Designing a minibinder against electron transfer flavoprotein subunit beta from Acetobacteraceae

Target sequence: MRGVVLLSGGIDPVSGRPAVPRGEVAAIGLALSAGGAVGGLHVGEGSVAQRQAGGYGLERVDCLRGGGDAVAILAAHLSAPPPDLVLAGSRACGGEDSGMLPYLLAERLGWPLLAGVMAIGAVADGWLSVTIGLPLGARQEARIRLPCILCAHDAAPAPPFVFDRARRVVVRTVDVSDAPPVPVVEGVERPYRARPRLIGSAGPGGGGTVLENPEPAEAARVLLAHLRALGMLGSSEGASIDA

Starting binder: SEREEEILKELEEFFKNFKEMEKQIEVPSEDPKFKGKMVKLGQNNKVGRENLGEELIVHLKRLLQ

Predicted structure:
């Protein structure tokens, strides 16, 4: 089994220096526990953070240097050949934009994703067993088809730091050509100036009155109508009741 | 409008893709009658609802920017 750990190259808020975020340390631990070959992957210039990742047990880290969108760069790299498993830190780690990266990557690659992973179990018939941490300390087992993306739970066990490993890690810069432009959603590209009030009408546990298992086309129509009613589609011709 | 039709098409594609991804995740049934039986991820499952909500938010942020 081959695993890849996504490394953001974060900054330690106490020291102000490059460091591996706690959620990514947990992701390294999960990847190592799965067995097989494990490497780190960073988009951008390398820093001491990648050597620190070596201290937690990664023997190799590739830093992809190239122009373009980081998700597109990662998707192209991870498609040839695909690993079995991609690990990332928790979705709350490294700020909101860093929390979106694993989800954007999963969408781009067409891979399933699970977050809140506490442990990795056995592989059987192309399915990986995992343990998910739920609120209030609850845990739930799940199975996920490989290849997949897993986001570590913040409370997942961290591997120890070993200075000798940090000195031995191979950090390689790979110059990649600009990733092929991924088709941008045509006709839905506008300058963002407003703060969208896209609040969880279909959010976790809150939208219990929404269609149960609707066909994709019907779900899309219902959501579009909802977005229009919220004024989120721009220059709607809806009744302007401005006095 | 033509823009709204394009948004609709993108939303339909999102739900199609999400429906296919749900087939790639299994969790234990929440129905006591089927204790221990693994079932595909679904919106009536806590993990499924969280997963859909987060992926939809990410998709909408990109789509509406």
């Amino acid at each position: 089994m081959r695993g890849v750990v996504l490394l953001s190259g974060g900054i330690d808020p106490v020291s102000g220096r490059p460091a591996v975020p706690r959620g990514e340390v947990a992701a390294i631990g999960l990847a190592l526990s799965a067995g097989g070959a494990v490497g780190g992957l960073h988009v951008g210039e390398g820093s001491v953070a990648q050597r620190q990742a070596g201290g937690y047990g990664l023997e190799r880290v590739d830093c992809l240097r190239g122009g373009g969108d980081a998700v597109a760069i990662l998707a192209a790299h991870l498609s040839a050949p695909p690993p079995d498993l991609v690990l990332a830190g928790s979705r709350a780690c490294g700020g909101e934009d860093s929390g979106m990266l694993p989800y954007l990557l999963a969408e781009r690659l067409g891979w399933p994703l699970l977050a809140g992973v506490m442990a990795i179990g056995a592989v059987a018939d192309g399915w990986l067993s995992v343990t998910i941490g739920l609120p209030l300390g609850a845990r739930q087992e799940a199975r996920i088809r490989l290849p997949c993306i897993l986001c570590a739970h913040d409370a997942a066990p961290a591997p120890p730091f070993v200075f000798d490993r940090a000195r031995r890690v191979v950090v390689r810069t790979v110059d990649v050509s600009d990733a092929p432009p991924v088709p941008v959603v045509e006709g839905v590209e506008r300058p963002y100036r407003a703060r969208p009030r896209l609040i969880g009408s279909a959010g976790p546990g809150g939208g219990g009155t929404v269609l149960e298992n609707p066909e994709p086309a019907e779900a899309a129509r219902v959501l579009l109508a909802h977005l229009r009613a919220l004024g989120m589609l721009g220059s709607s011709e809806g009744a302007s009741i401005d006095a | 409008s033509e823009r709204e039709e394009e948004i609709l098409k993108e939303l339909e594609e999102f739900f199609k893709n999400f429906k296919e991804m749900e087939k790639q995740i299994e969790v234990p049934s929440e129905d006591p009658k089927f204790k221990g039986k693994m079932v595909k991820l679904g919106q009536n499952n806590k993990v499924g609802r969280e997963n859909l909500g987060e992926e939809l938010i990410v998709h909408l942020k990109r789509l509406l920017q």

All the structures and binding outcomes described here were computed by a prediction model rather than measured.

Variant 1. With tryptophan in place of the binder's Lys40, the modelled complex seemed more loosely bound. This strand residue had only grazed the target's Trp127, and the new ring merely grazed Asn213 instead. The binder shifted, and its Glu54 lost contact with the target's Arg91 and Tyr103. We kept the starting design as the running best.

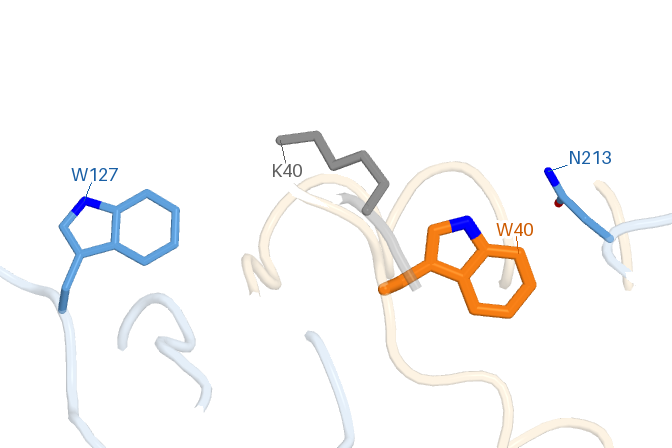
Tryptophan (orange) in place of the binder's Lys40 (gray), with the target's Trp127 and Asn213 (blue). Here and below, any dashes link polar atoms that lie close in one sampled model; the text goes by what most predictions agree on, which may be fewer bonds.

Variant 2. Phenylalanine in place of Leu64, at the end of the binder's second helix, was predicted to be binding-neutral. Leucine had rested against the target's Met232, while phenylalanine reached Leu227 and Leu233 and made a backbone hydrogen bond with Ala194. Trading one hydrophobic contact for another apparently gained little, and the running best stood.

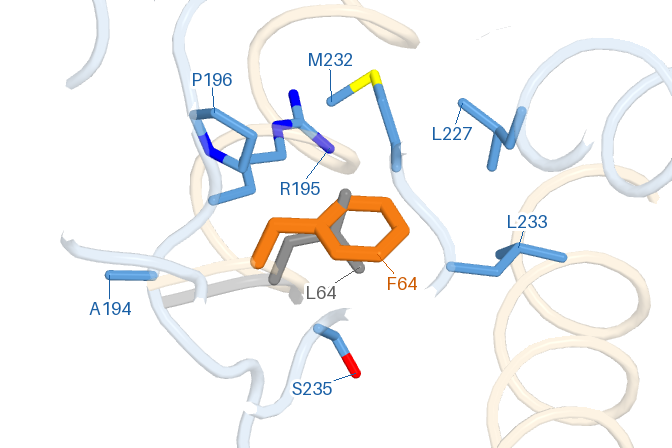
Phenylalanine in place of Leu64, with target residues including Ala194, Leu227, Met232 and Leu233.

Variant 3. Leucine in place of Asn51 and lysine in place of Glu54, both in the second helix, gave computed binding that was judged better. Leu51 lay loosely near the target's Tyr103, Leu113 and Leu114, a hydrophobic patch that may suit it better than a polar amide. Lys54 still touched Tyr103 but gave up the salt bridge to Arg91, which was evidently dispensable. Neither mutation could be credited alone, and the pair became the running best.

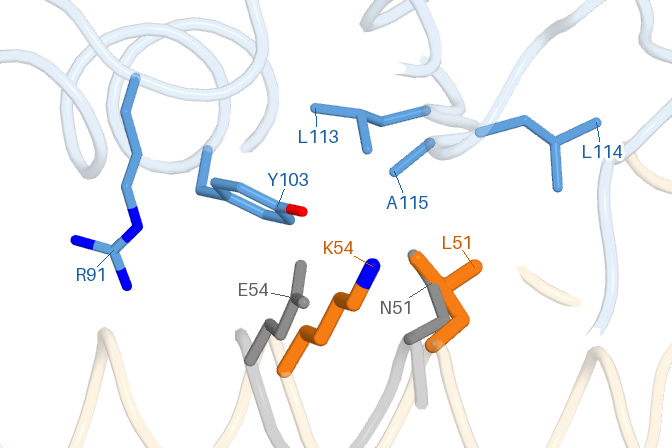
Leucine in place of Asn51 and lysine in place of Glu54, with the target's Arg91, Tyr103, Leu113 and Leu114.

Variant 4. With tryptophan in place of Val27, in the binder's first strand, the predicted complex seemed more loosely bound. Valine had barely reached the target, whereas the ring pressed against Leu114, Ile132, Gln140 and Ala142. But the binder moved, pulling its Pro28 off Gln140 and its Leu64 off Leu227. The bulk probably disturbed the wider fit, and valine stayed.

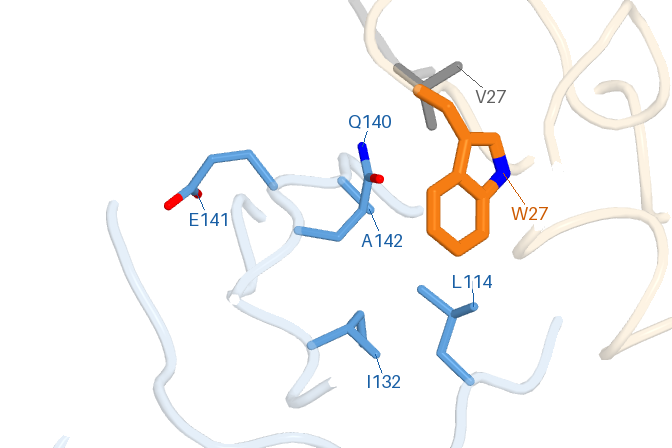
Tryptophan in place of Val27, with the target's Leu114, Ile132, Gln140 and Ala142.

Variant 5. Phenylalanine in place of Gln24, together with aspartate in place of Met38, greatly hindered predicted binding. Phe24, ending the first helix, kept the backbone hydrogen bond to the target's Arg145 and the contact with Pro112. Asp38, in the second strand, replaced methionine's packing against Ala142 and Arg143 with a salt bridge to that arginine. Charge may have been a poor substitute for nonpolar cover, though either mutation could have been responsible. Both were dropped.

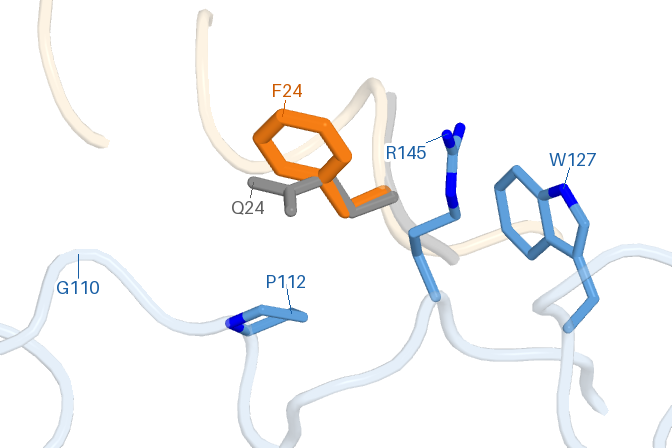
Phenylalanine in place of Gln24, with the target's Gly110, Pro112, Trp127 and Arg145.

Variant 6. The variant with leucine in place of Lys40 and tyrosine in place of Leu60 was judged far worse in predicted binding. Leu40 made no lasting contact, while Tyr60, in the second helix, met the target's Leu227 more fully than leucine had. The repositioned binder lost contacts with Tyr103, Gln140 and Ala142. Both replacements of Lys40 had now accompanied setbacks, although its own faint contact did not explain why. The running best stood.

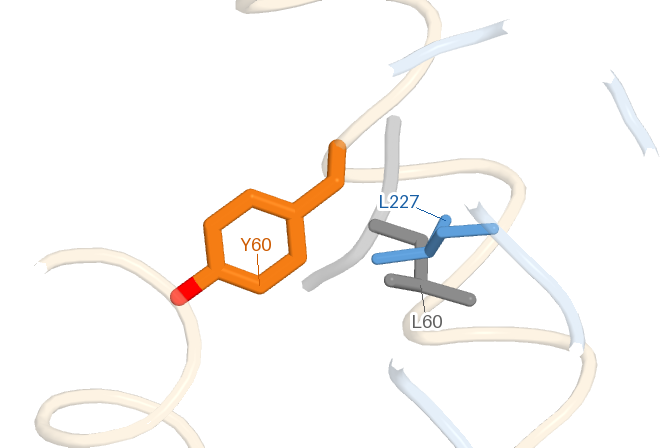
Tyrosine in place of Leu60 beside the target's Leu227, with the old binder overlaid on the new pose.

Variant 7. With isoleucine in place of Phe15 and leucine in place of Val47, the modelled complex seemed about as tightly bound. Ile15, in the first helix, held on to the target's Pro216, Ala219 and Ala220 but exchanged Leu223 for Ala194. Leu47, in the second, reached Leu114, Ile132 and Gln140 more firmly than valine. Gains and losses may have cancelled, and neither mutation was kept.

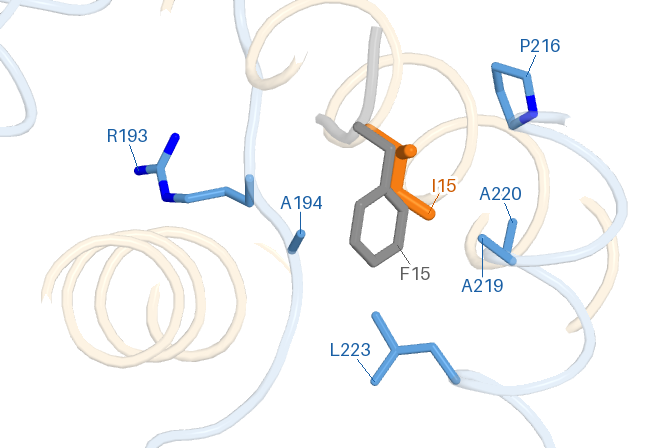
Isoleucine in place of Phe15, with the target's Ala194, Pro216, Ala219, Ala220 and Leu223.

Variant 8. Leucine in place of Glu12 and tyrosine in place of Phe14, both in the first helix, were predicted to hinder binding. Leu12 touched the target's Pro216 and Ala217 just as glutamate had, and neither ring at position 14 engaged the target steadily. The binder shifted and lost contacts with Met100, Gln140 and Ala142, for no obvious local reason. We left both behind.

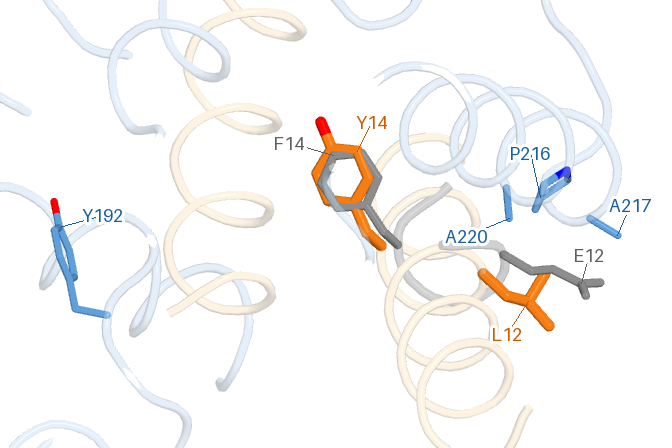
Leucine in place of Glu12 and tyrosine in place of Phe14, with the target's Tyr192, Pro216, Ala217 and Ala220.

Variant 9. Serine in place of Glu4, with alanine in place of Leu64, gave computed binding that was judged roughly equivalent. Early in the first helix, a salt bridge to the target's Arg228 became a hydrogen bond, and the contact with Leu233 vanished. Alanine let go of Leu227 and Met232. Having accepted both a larger and a smaller side chain, position 64 looked tolerant. The running best was unchanged.

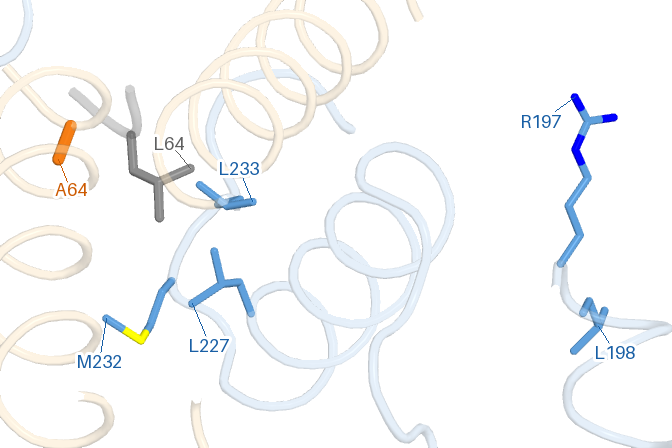
Alanine in place of Leu64, with target residues including Leu227, Met232 and Leu233.

Variant 10. With tyrosine in place of Phe14 and histidine in place of Lys23, the predicted complex seemed much more loosely bound. Tyr14 now reached the target's Pro196, while His23, late in the first helix, only brushed Trp127 as lysine had. The displaced binder lost contacts with Met100, Tyr103 and Leu224. Tyr14 had appeared in both this setback and variant 8, making it suspect, but it was never tested alone. Neither mutation survived.

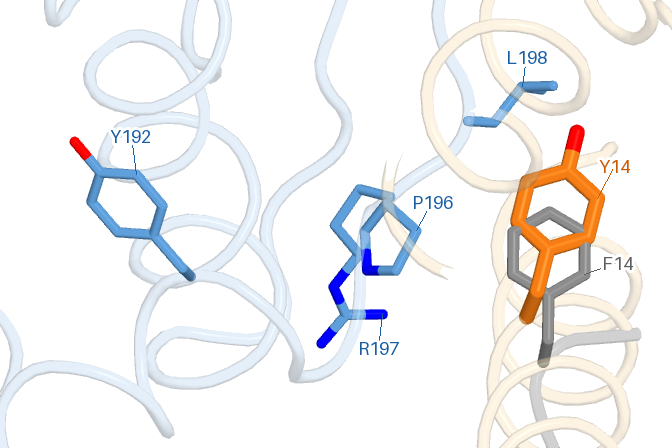
Tyrosine in place of Phe14, with the target's Tyr192, Pro196, Arg197 and Leu198.

Variant 11. Methionine in place of Glu55, in the second helix, helped predicted binding. Both side chains lay against the target's Tyr103, so the gain presumably came from the quality of that contact. Methionine can cover an aromatic ring without the cost of stripping water from a charged group. This became the running best.

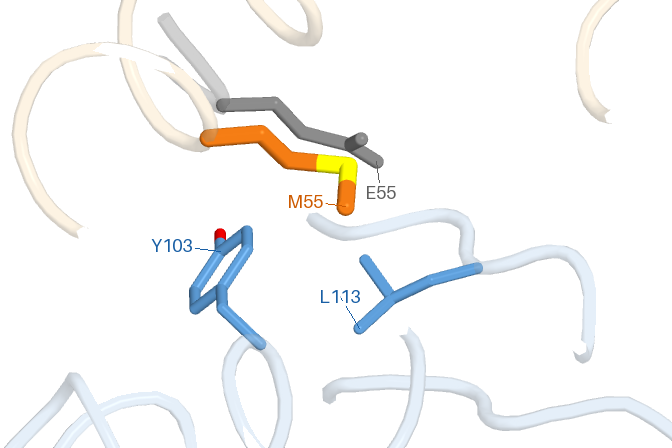
Methionine in place of Glu55, with the target's Tyr103 and Leu113.

Variant 12. The variant with arginine in place of Lys19 was judged about equivalent in modelled binding. This first-helix lysine had formed a salt bridge with the target's Glu215 and leaned on Pro216, whereas arginine only skimmed Asn213, Pro214 and Pro216. The salt bridge apparently contributed little, and lysine stayed.

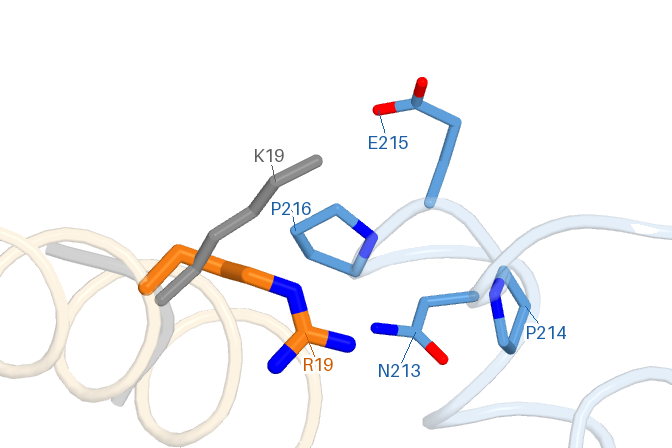
Arginine in place of Lys19, with the target's Asn213, Pro214, Glu215 and Pro216.

Variant 13. With glutamate in place of Leu8 and alanine in place of Val58, the computed complex seemed more tightly bound. Glu8, in the first helix, retained the target's Leu224 but released Ala220 and Arg221. Ala58, in the second, kept Met100 and Leu104 but released Tyr103. Meanwhile the binder's Leu51 settled against Tyr103 and its Met55 reached Glu107. The smaller residue may have let that helix seat more closely, although the two effects could not be separated. Both entered the running best.

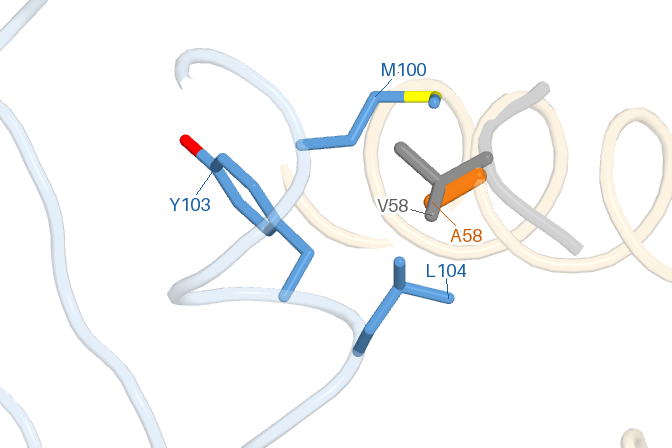
Alanine in place of Val58, with the target's Met100, Tyr103 and Leu104.

Variant 14. Glutamate in place of Arg3 was predicted to hinder binding. Arginine had lain against the target's Val185, while the shorter, oppositely charged glutamate found no stable partner. The first helix also lost contacts with Ala217, Leu223 and Leu233, suggesting that arginine had helped position it. We kept Arg3.

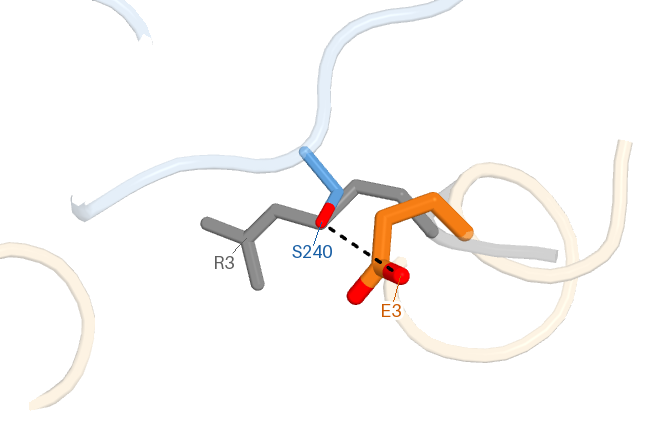
Glutamate in place of Arg3, with the target's Ser240 and the old binder overlaid on the new pose.

Variant 15. Leucine in place of Val27, combined with glutamine in place of Ala58, gave predicted binding that was judged worse. Leu27 made firmer contact with the target's Ala142, and Gln58 touched Met100 and Leu104 as alanine had. A larger, polar group might sit poorly on that hydrophobic surface, but enlarging position 27 had also hurt in variant 4, so the cause remained open. Both were discarded.

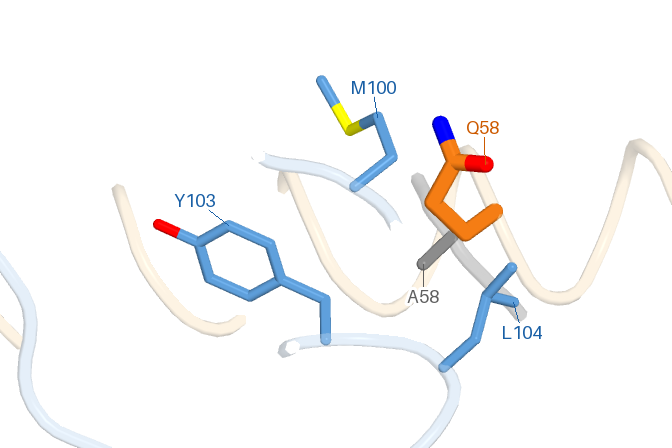
Glutamine in place of Ala58, with the target's Met100, Tyr103 and Leu104.

Variant 16. With arginine in place of Lys16, the modelled complex seemed just as tightly bound. Either long, positive side chain rested against the target's Pro216 from the first helix, so this conservative mutation changed little and was not adopted.

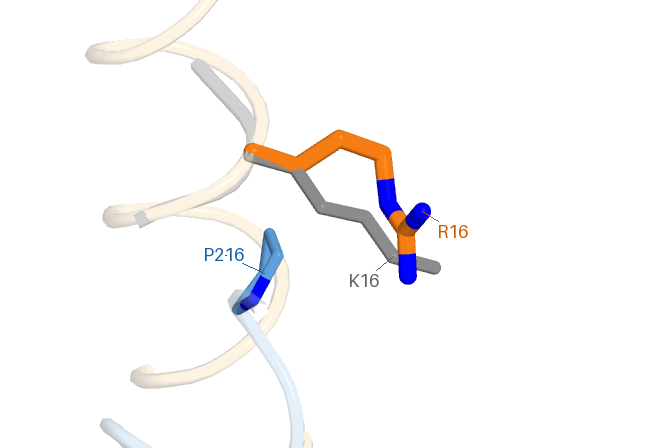
Arginine in place of Lys16, with the target's Pro216.

The best design overall was therefore variant 13, carrying Glu8, Leu51, Lys54, Met55 and Ala58. It was predicted to bind far better than the starting design, with a confidently modelled interface.

Final binder: SEREEEIEKELEEFFKNFKEMEKQIEVPSEDPKFKGKMVKLGQNNKVGRELLGKMLIAHLKRLLQ

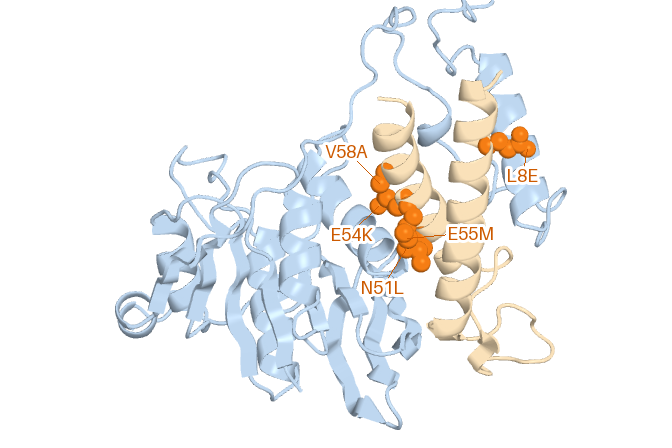
The final complex, with the target in pale blue, the binder in pale orange and the side chains that differ from the start as orange spheres.

So what did this target want from a binder? The predictions favored hydrophobic cover of its helix running from Pro216 to Arg228, supplied by the binder's Ile7, Leu11, Phe15, Leu56 and Leu60. They retained backbone hydrogen bonds from the binder's Gln24 and Glu26 to the target's Arg145 and Arg143, flanked by nonpolar Ile25 and Met38. Every improvement involved the binder's second helix where it faced the target's Met100, Tyr103 and Leu104. There the clearest preference was methionine over glutamate at position 55, while leucine at 51, lysine at 54 and a small alanine at 58 each succeeded as part of a pair.

Binder positions 16, 19 and 64 tolerated the changes tried. The predictions argued against glutamate at 3 and bulk at 27 or 40 and, less certainly, against tyrosine at 14 or 60, aspartate at 38 and glutamine at 58. Above all, they favored preserving the fit of the whole binder over adding a local contact or a salt bridge.